# Side-chain preferences of a minibinder against a Bowdeniella Impact domain protein

The target was an Impact N-terminal domain-containing protein from Bowdeniella, and the sequence used may represent only one domain of it. The site was a largely helical surface bordered by loops.

Target sequence: MTLARSTTAHAELEISRSKFLGYTRRVENEAAAREFFAEIRAQYPDARHHCTAFSIADGPNPIERSSDDGEPSGTAGMPMLAALRGSGLIDVAVVVVRYFGGIKLGTGGLVRAYTNTTIATLDAGTKVHLVALPTWELTVGAGDAGRLRAALENQGVSVLNVAYGFDPERPTDARFTLSYDNGDELMSLLASLTHGDATPVRLADRISEVAL

The starting design was a 94-residue minibinder that could not be placed on the target with confidence.

Starting sequence: QRPYFDLRNRRDLENAELFLLAIALALLAENRGRRGSDRRRGDRRDDDDDSEERLMRFFERFFEEMKRRARRRGGSISFADLTEEFWERYDKSQ

The predicted pose of the binder on its target:
Amino acid sequence: MTLARSTTAHAELEISRSKFLGYTRRVENEAAAREFFAEIRAQYPDARHHCTAFSIADGPNPIERSSDDGEPSGTAGMPMLAALRGSGLIDVAVVVVRYFGGIKLGTGGLVRAYTNTTIATLDAGTKVHLVALPTWELTVGAGDAGRLRAALENQGVSVLNVAYGFDPERPTDARFTLSYDNGDELMSLLASLTHGDATPVRLADRISEVAL
Amino acid sequence: QRPYFDLRNRRDLENAELFLLAIALALLAENRGRRGSDRRRGDRRDDDDDSEERLMRFFERFFEEMKRRARRRGGSISFADLTEEFWERYDKSQ
Repeated sequence: MTLARSTTAHAELEISRSKFLGYTRRVENEAAAREFFAEIRAQYPDARHHCTAFSIADGPNPIERSSDDGEPSGTAGMPMLAALRGSGLIDVAVVVVRYFGGIKLGTGGLVRAYTNTTIATLDAGTKVHLVALPTWELTVGAGDAGRLRAALENQGVSVLNVAYGFDPERPTDARFTLSYDNGDELMSLLASLTHGDATPVRLADRISEVAL
Repeated sequence: QRPYFDLRNRRDLENAELFLLAIALALLAENRGRRGSDRRRGDRRDDDDDSEERLMRFFERFFEEMKRRARRRGGSISFADLTEEFWERYDKSQ
């Protein structure tokens, strides 16, 4: 489970007159997380604290980092990362910007504030599942392309692209990029539609967002 | 829609344990910081030890309650509600 692409969710809490401004965004790697953190820091250059956490999928174990950014050690970044882990979200980064309000919070108060702000910020985000869809490439004669496309779409096969003239030595060929969830059904359909002449090549899976 | 937490789920329970540990470490660090600025009252050592011991007993009792809920059917709780309950009980224990 992750956040919808190209969105930034926000929440704000006021605790003992301090303001805590939370921002969260989908990040697919550390570089994207660092860019996001720099973007928020640039929006709030007068704040003393821009505390951060991220958790990014990397095989069996996520890459996880946190920063207290001038808050007492363990009072901001670690609570934020713990809240992020508790949300069950992956490929997500969080920033909490703090403005001191004149009333000191103790270490426990800071932990509470950063935790609650992070939870509220993540709660404001749009959650999605990522689905890996099987994808293939197929070359056919251009004269058959229209018929093949119509038949594939009628069966619910996603025709992602059709390219013509991709090979100067085969000027009348069309190259299809297809996605479908049942590979065996697709192979049977292609064999029928091309009279056994089809030679589909498996591509890397297409990653798609599905609303929760 | 708030993140939800099923205490019967092993991963969700482990995440709750890590969350509570982070809180405990922060609160213990605050108590130790106060000891570092302490006024050299050696005969008052028991007061500081009692405060730390009460804090640890509070965490232990809360954690045992979470485990007990995890064994019962219908042990689901949102992470926000779990956090709010923790702070409510912590505030009362002070």

Every structure and effect described here was computed, not measured. Each step mutated the binder and was compared with the parent, the best design up to that point.

## Helices 1 and 3

Step 1 introduced Ile23Tyr in helix 1, and the binder's predicted hold on the target loosened. An aliphatic side chain had become a larger, partly polar ring, but neither design had a reliable pose, so contacts could not explain the loss.

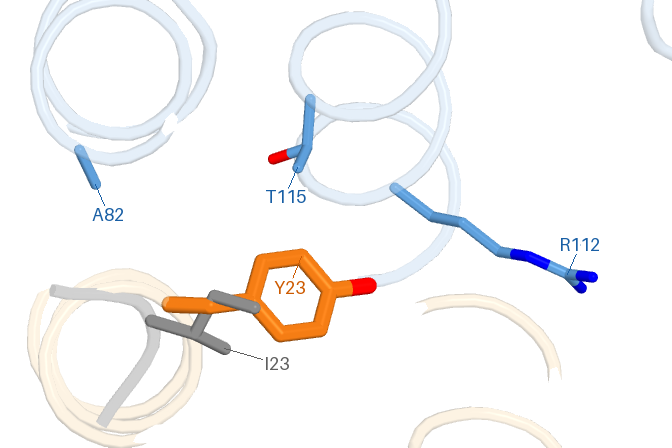
Ile23Tyr near target Ala82, Arg112 and Thr115, with the old binder laid onto the new pose, the old side chain gray, the new one orange and target residues blue. In every panel, a dashed line is a polar contact in that particular model; the text counts only contacts that most of the models share.

With Ala26Asn, also in helix 1, the predicted affinity fell in step 2. A polar amide had replaced a methyl group, but the placement stayed uncertain and the cause unresolved. The starting design remained the parent.

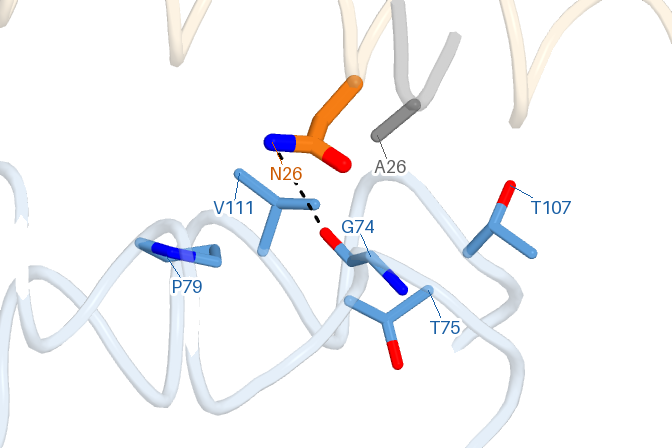
Ala26Asn with target Gly74, Thr75, Pro79, Thr107 and Val111.

Upon Phe79Leu in helix 3 (step 3), the modelled complex formed far more readily. The parent had lacked a dependable pose, whereas Leu79 settled against target Gly86, Ser87 and Ile119. A smaller, flexible hydrophobic side chain probably fitted this patch better than a rigid ring. The mutation was kept.

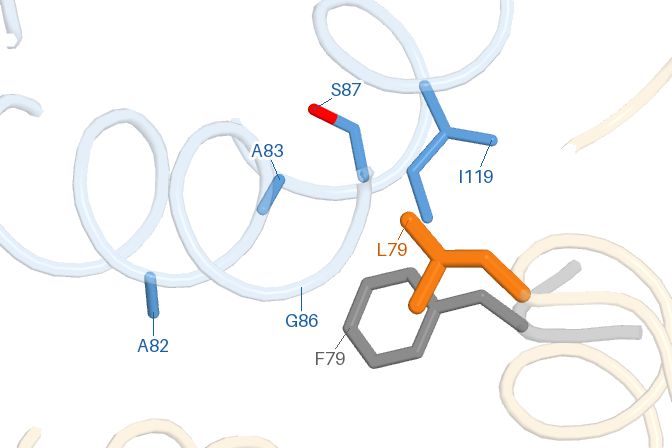
Phe79Leu with target Ala82, Ala83, Gly86, Ser87 and Ile119.

Step 4, Glu84Asn in the same helix, made the binder stick much more tightly in the prediction. Neither side chain touched the target consistently, although binder Glu30 gained contact with target Gly108. The benefit was presumably indirect, perhaps through the lost charge or the seating of the helices. This variant became the parent.

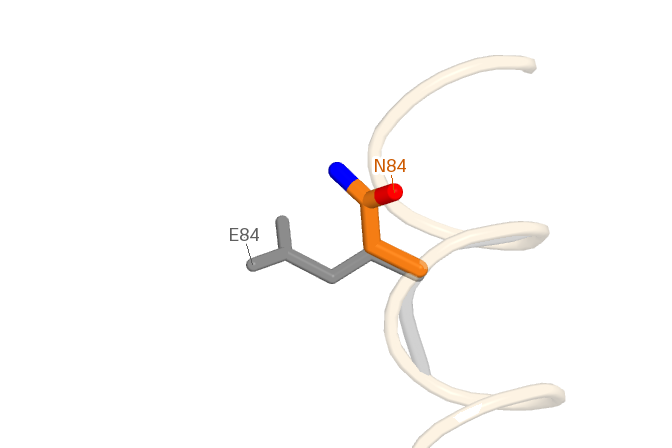
Glu84Asn, with no target residue close enough to be drawn.

## The N-terminal segment and the helical face

According to the prediction, the Gln1Gly variant of step 5 bound worse than the parent. Gln1, in the terminal loop, had no stable partner, and glycine merely grazed target Leu212. Binder Glu30 lost contact with target Val111, but these small shifts did not clearly explain the result.

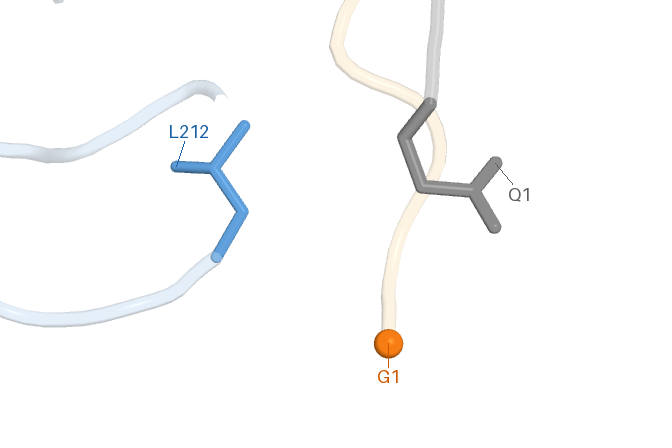
Gln1Gly near target Leu212, with the old binder laid onto the new pose.

When Ala26Thr was present in step 6, the modelled hold loosened greatly. Ala26 had rested on target Pro79 and Val111, while threonine kept only Val111. Binder Ile23 parted from target Pro79 and Thr115, and binder Leu27 from target Gly108. New hydrogen bonds from binder Glu30 to target Thr107 did not compensate. A polar, β-branched residue probably disturbed the seating of helix 1.

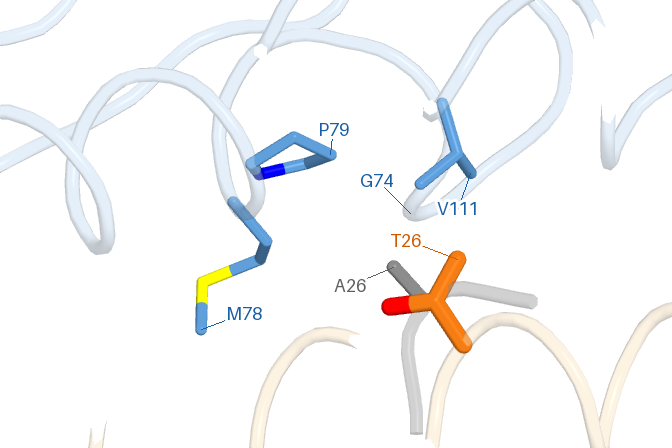
Ala26Thr with target Gly74, Met78, Pro79 and Val111.

With Phe5Tyr in the binder's first strand (step 7), the computed affinity stayed about where it was. Both rings lay against target Gly86, and tyrosine added a hydrogen bond to its backbone. That bond may only have repaid the cost of taking the hydroxyl out of water. Phe5 was retained.

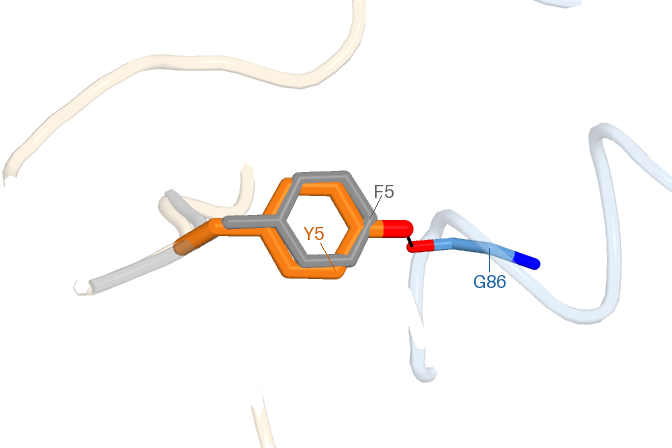
Phe5Tyr with target Gly86.

Upon Glu30Leu in helix 1 (step 8), the complex was predicted to form far less readily. Glutamate had contacted target Thr75, Gly108, Leu110 and Val111, hydrogen bonding to the backbone of the last two. Leucine touched only target Thr75 and Thr107. Binder Ala26 and Leu27 also lost packing, and binder Arg34 lost its hydrogen bond to the backbone of target Leu105. The carboxylate probably anchored the helix by satisfying backbone amides, which a hydrocarbon cannot do.

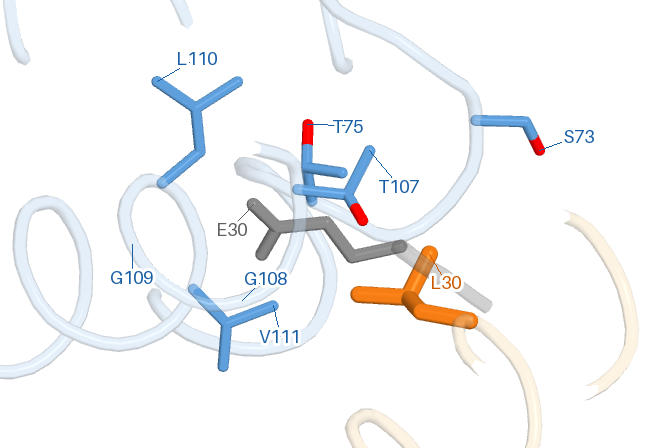
Glu30Leu with target Thr75, Thr107, Gly108, Leu110 and Val111.

In step 9, Ala26Glu made the binder stick far less tightly in the model. Where alanine had met target Pro79 and Val111, glutamate left the design without a credible pose. A charge was probably costly against these nonpolar side chains.

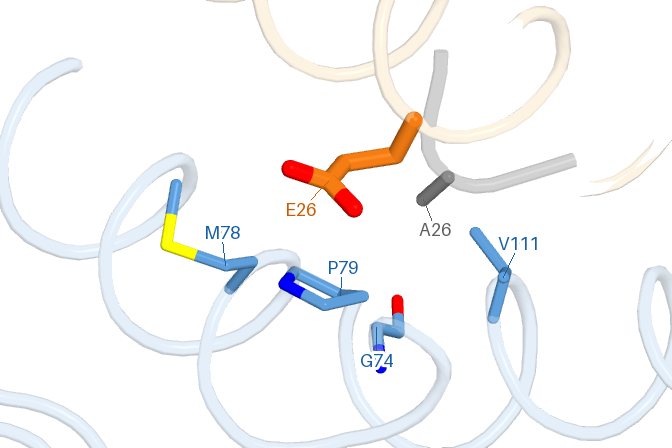
Ala26Glu with target Gly74, Met78, Pro79 and Val111.

The Leu79Arg+Tyr90Asn variant of step 10, altered in helix 3, was predicted to bind far worse than the parent. Leu79 had covered target Gly86, Ser87 and Ile119, and Tyr90 had only brushed target Thr107 and Arg112. The variant could not be positioned reliably. Charging a hydrophobic contact was a plausible cause, but the two mutations were not separated.

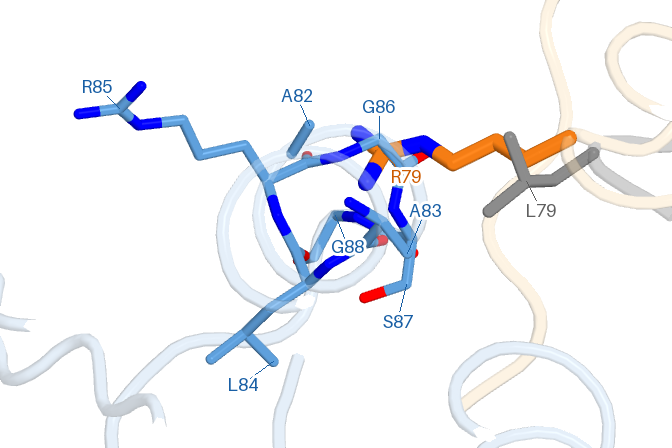
Leu79Arg near target Ala82, Ala83, Gly86 and Ser87, with the variant laid onto the earlier design's pose.

## The N-terminal loop and strand

With Arg2Gln in place in step 11, the predicted hold was essentially unchanged. Arginine had formed a salt bridge with target Asp123, and glutamine stayed against that residue through a hydrogen bond. A neutral polar partner apparently sufficed. The parent kept Arg2.

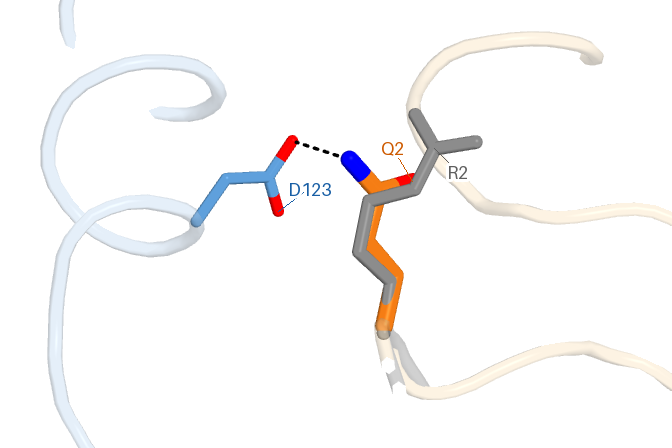
Arg2Gln with target Asp123.

With Phe5Ile in step 12, the computed affinity fell sharply. Phenylalanine had lain against target Gly86, which isoleucine scarcely reached. Binder Ala26 left target Pro79, and binder Glu30 moved from target Gly108 and Val111 to Thr107. Glycine leaves its backbone exposed, and the tolerance of tyrosine suggested that a flat ring covered it better than a branched chain.

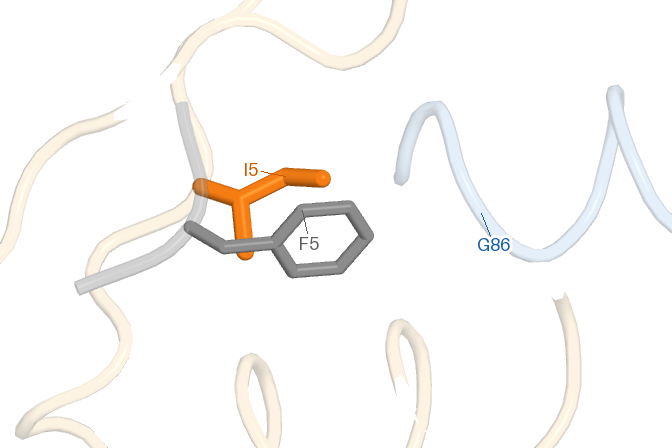
Phe5Ile with target Gly86.

Upon Pro3Ile+Leu18Ala (step 13), the modelled complex formed more readily. In the loop, Pro3 had touched only target Ser87. Ile3 also reached target Leu122 and Lys127, and its backbone hydrogen bonded to target Asp123, as did that of binder Gln1. Unlike proline, isoleucine has a backbone NH to donate, which may have helped. Position 18, in helix 1, had no lasting target contact before or after.

Binder Glu30 shifted from target Val111 to Thr107, while binder Ala26 and Leu27 left target Pro79 and Gly108, respectively. Similar shifts had accompanied losses, so they were a poor guide alone. Both mutations were carried forward, and neither could be credited individually.

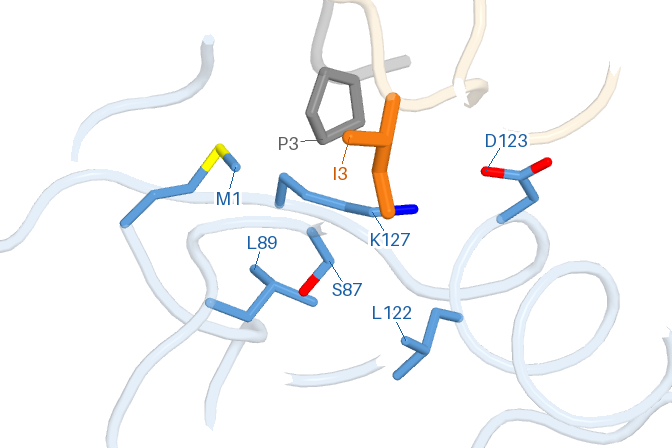
Pro3Ile with target Ser87, Leu89, Leu122, Asp123 and Lys127.

## The outer positions and helix 1

In step 14, Asp50Glu+Glu88Asp left the binder sticking much as before in the prediction. These positions, in helices 2 and 3, made no persistent target contact in either design, and both kept their charge. The pair was not adopted.

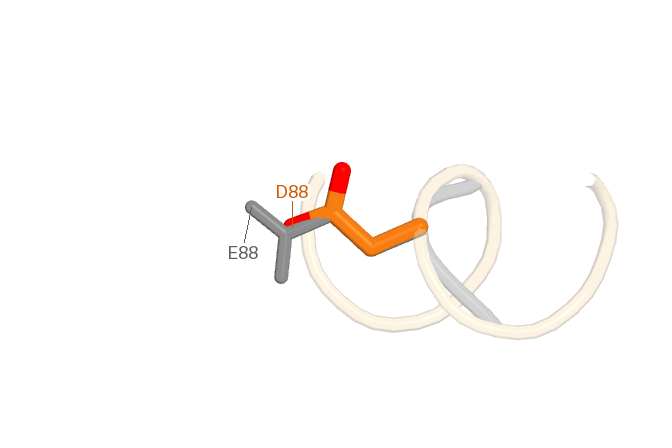
Glu88Asp, with no target residue close enough to be drawn.

According to the prediction, the Ala26Met variant of step 15 bound about as well as the parent. Alanine had touched target Val111, whereas methionine reached target Met78 and Pro79. Binder Phe19 gained contact with target Gly86, but binder Phe5, Ile23 and Leu27 lost contact with target Gly86, Pro79 and Val111, respectively. The flexible nonpolar chain seemed to trade one packing arrangement for another, and Ala26 stayed.

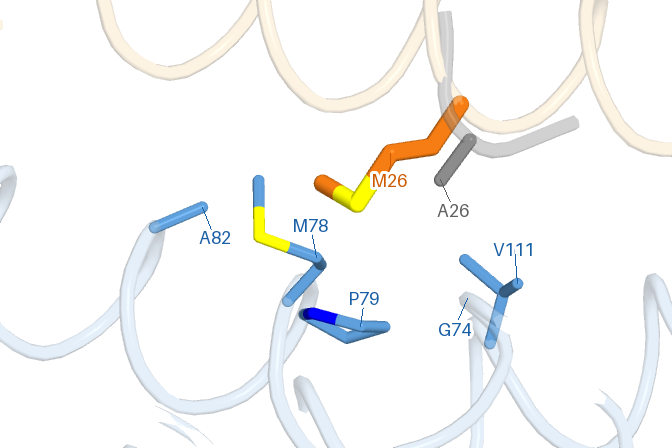
Ala26Met with target Gly74, Met78, Pro79, Ala82 and Val111.

With Asp49Arg present in helix 2 (step 16), the computed hold remained about the same. Neither residue engaged the target steadily, which probably explained why reversing the charge mattered little. Binder Leu27 regained contact with target Gly108, but the parent was not replaced.

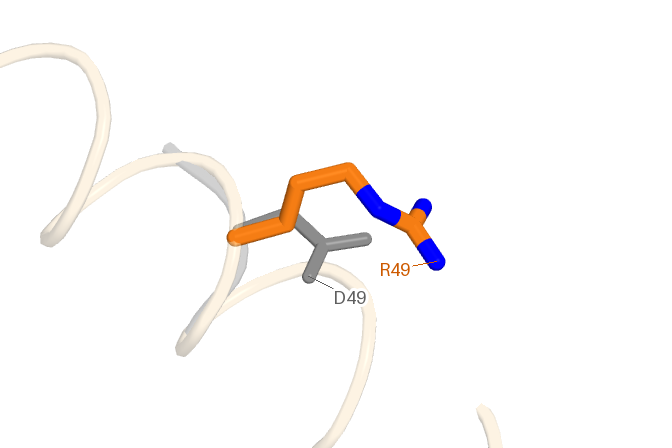
Asp49Arg, with no target residue close enough to be drawn.

With Ala26Arg in step 17, the predicted affinity dropped steeply. Arginine kept alanine's contact with target Val111, reached target Met78 and Gly74, and hydrogen bonded to the Gly74 backbone. However, binder Ile23 came away from target Pro79 and Thr115, and binder Leu27 from target Val111. Since methionine had been tolerated, polarity seemed a likelier cause than length alone.

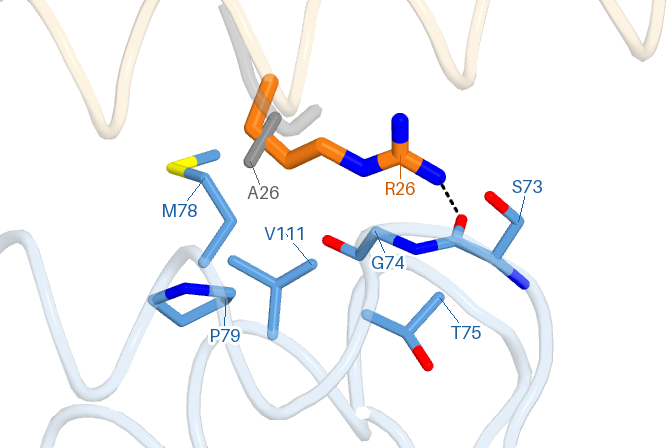
Ala26Arg with target Gly74, Thr75, Met78, Pro79 and Val111.

## The interface as a whole

The best design came from step 13 and carried Pro3Ile+Leu18Ala+Phe79Leu+Glu84Asn. It had a confidently modelled interface and was predicted to bind far better than the start.

Final sequence: QRIYFDLRNRRDLENAEAFLLAIALALLAENRGRRGSDRRRGDRRDDDDDSEERLMRFFERFFEEMKRRARRRGGSISLADLTNEFWERYDKSQ

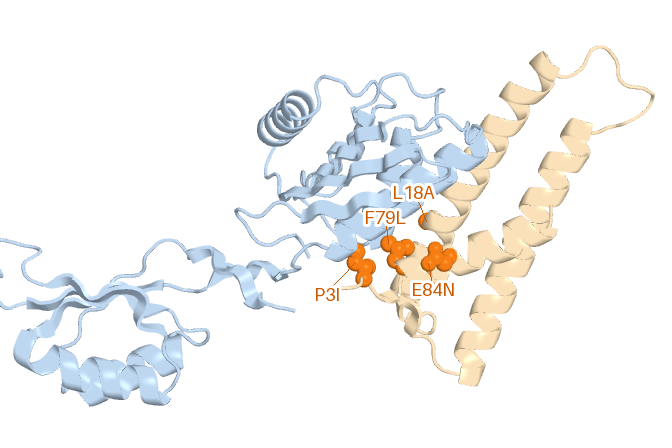
The final complex, with the target pale blue, the binder pale orange and side chains that differ from the start as orange spheres.

On helix 1, the predictions favored a nonpolar face. Binder Phe19 and Ile23 together covered target Pro79, Ala82, Ala83 and Thr115, while binder Ala26 and Leu27 met target Val111. Position 26 accepted alanine or methionine, but asparagine, threonine, glutamate and arginine all fared worse. Isoleucine was preferred to tyrosine at position 23, though only tested without a reliable pose. At position 30, glutamate, which hydrogen bonded to target Thr107 in the final model, was strongly preferred to leucine.

On helix 3, the predictions favored leucine over phenylalanine at position 79, against target Ser87 and Ile119, and asparagine over glutamate at position 84, away from direct contact. Binder Thr83 met target Ile119, Trp87 engaged target Arg112 and Asn116, and Asp91 formed a salt bridge with target Arg112, although none of these was varied.

At the N-terminus, they favored glutamine over glycine at position 1, arginine or glutamine at position 2 beside target Asp123, and an aromatic ring at position 5 over target Gly86. Isoleucine at position 3 was supported only together with Ala18. The changes to avoid, on these predictions, were polar or charged groups at position 26, a hydrocarbon in place of Glu30, loss of the ring at position 5 and, less certainly, a charge at position 79.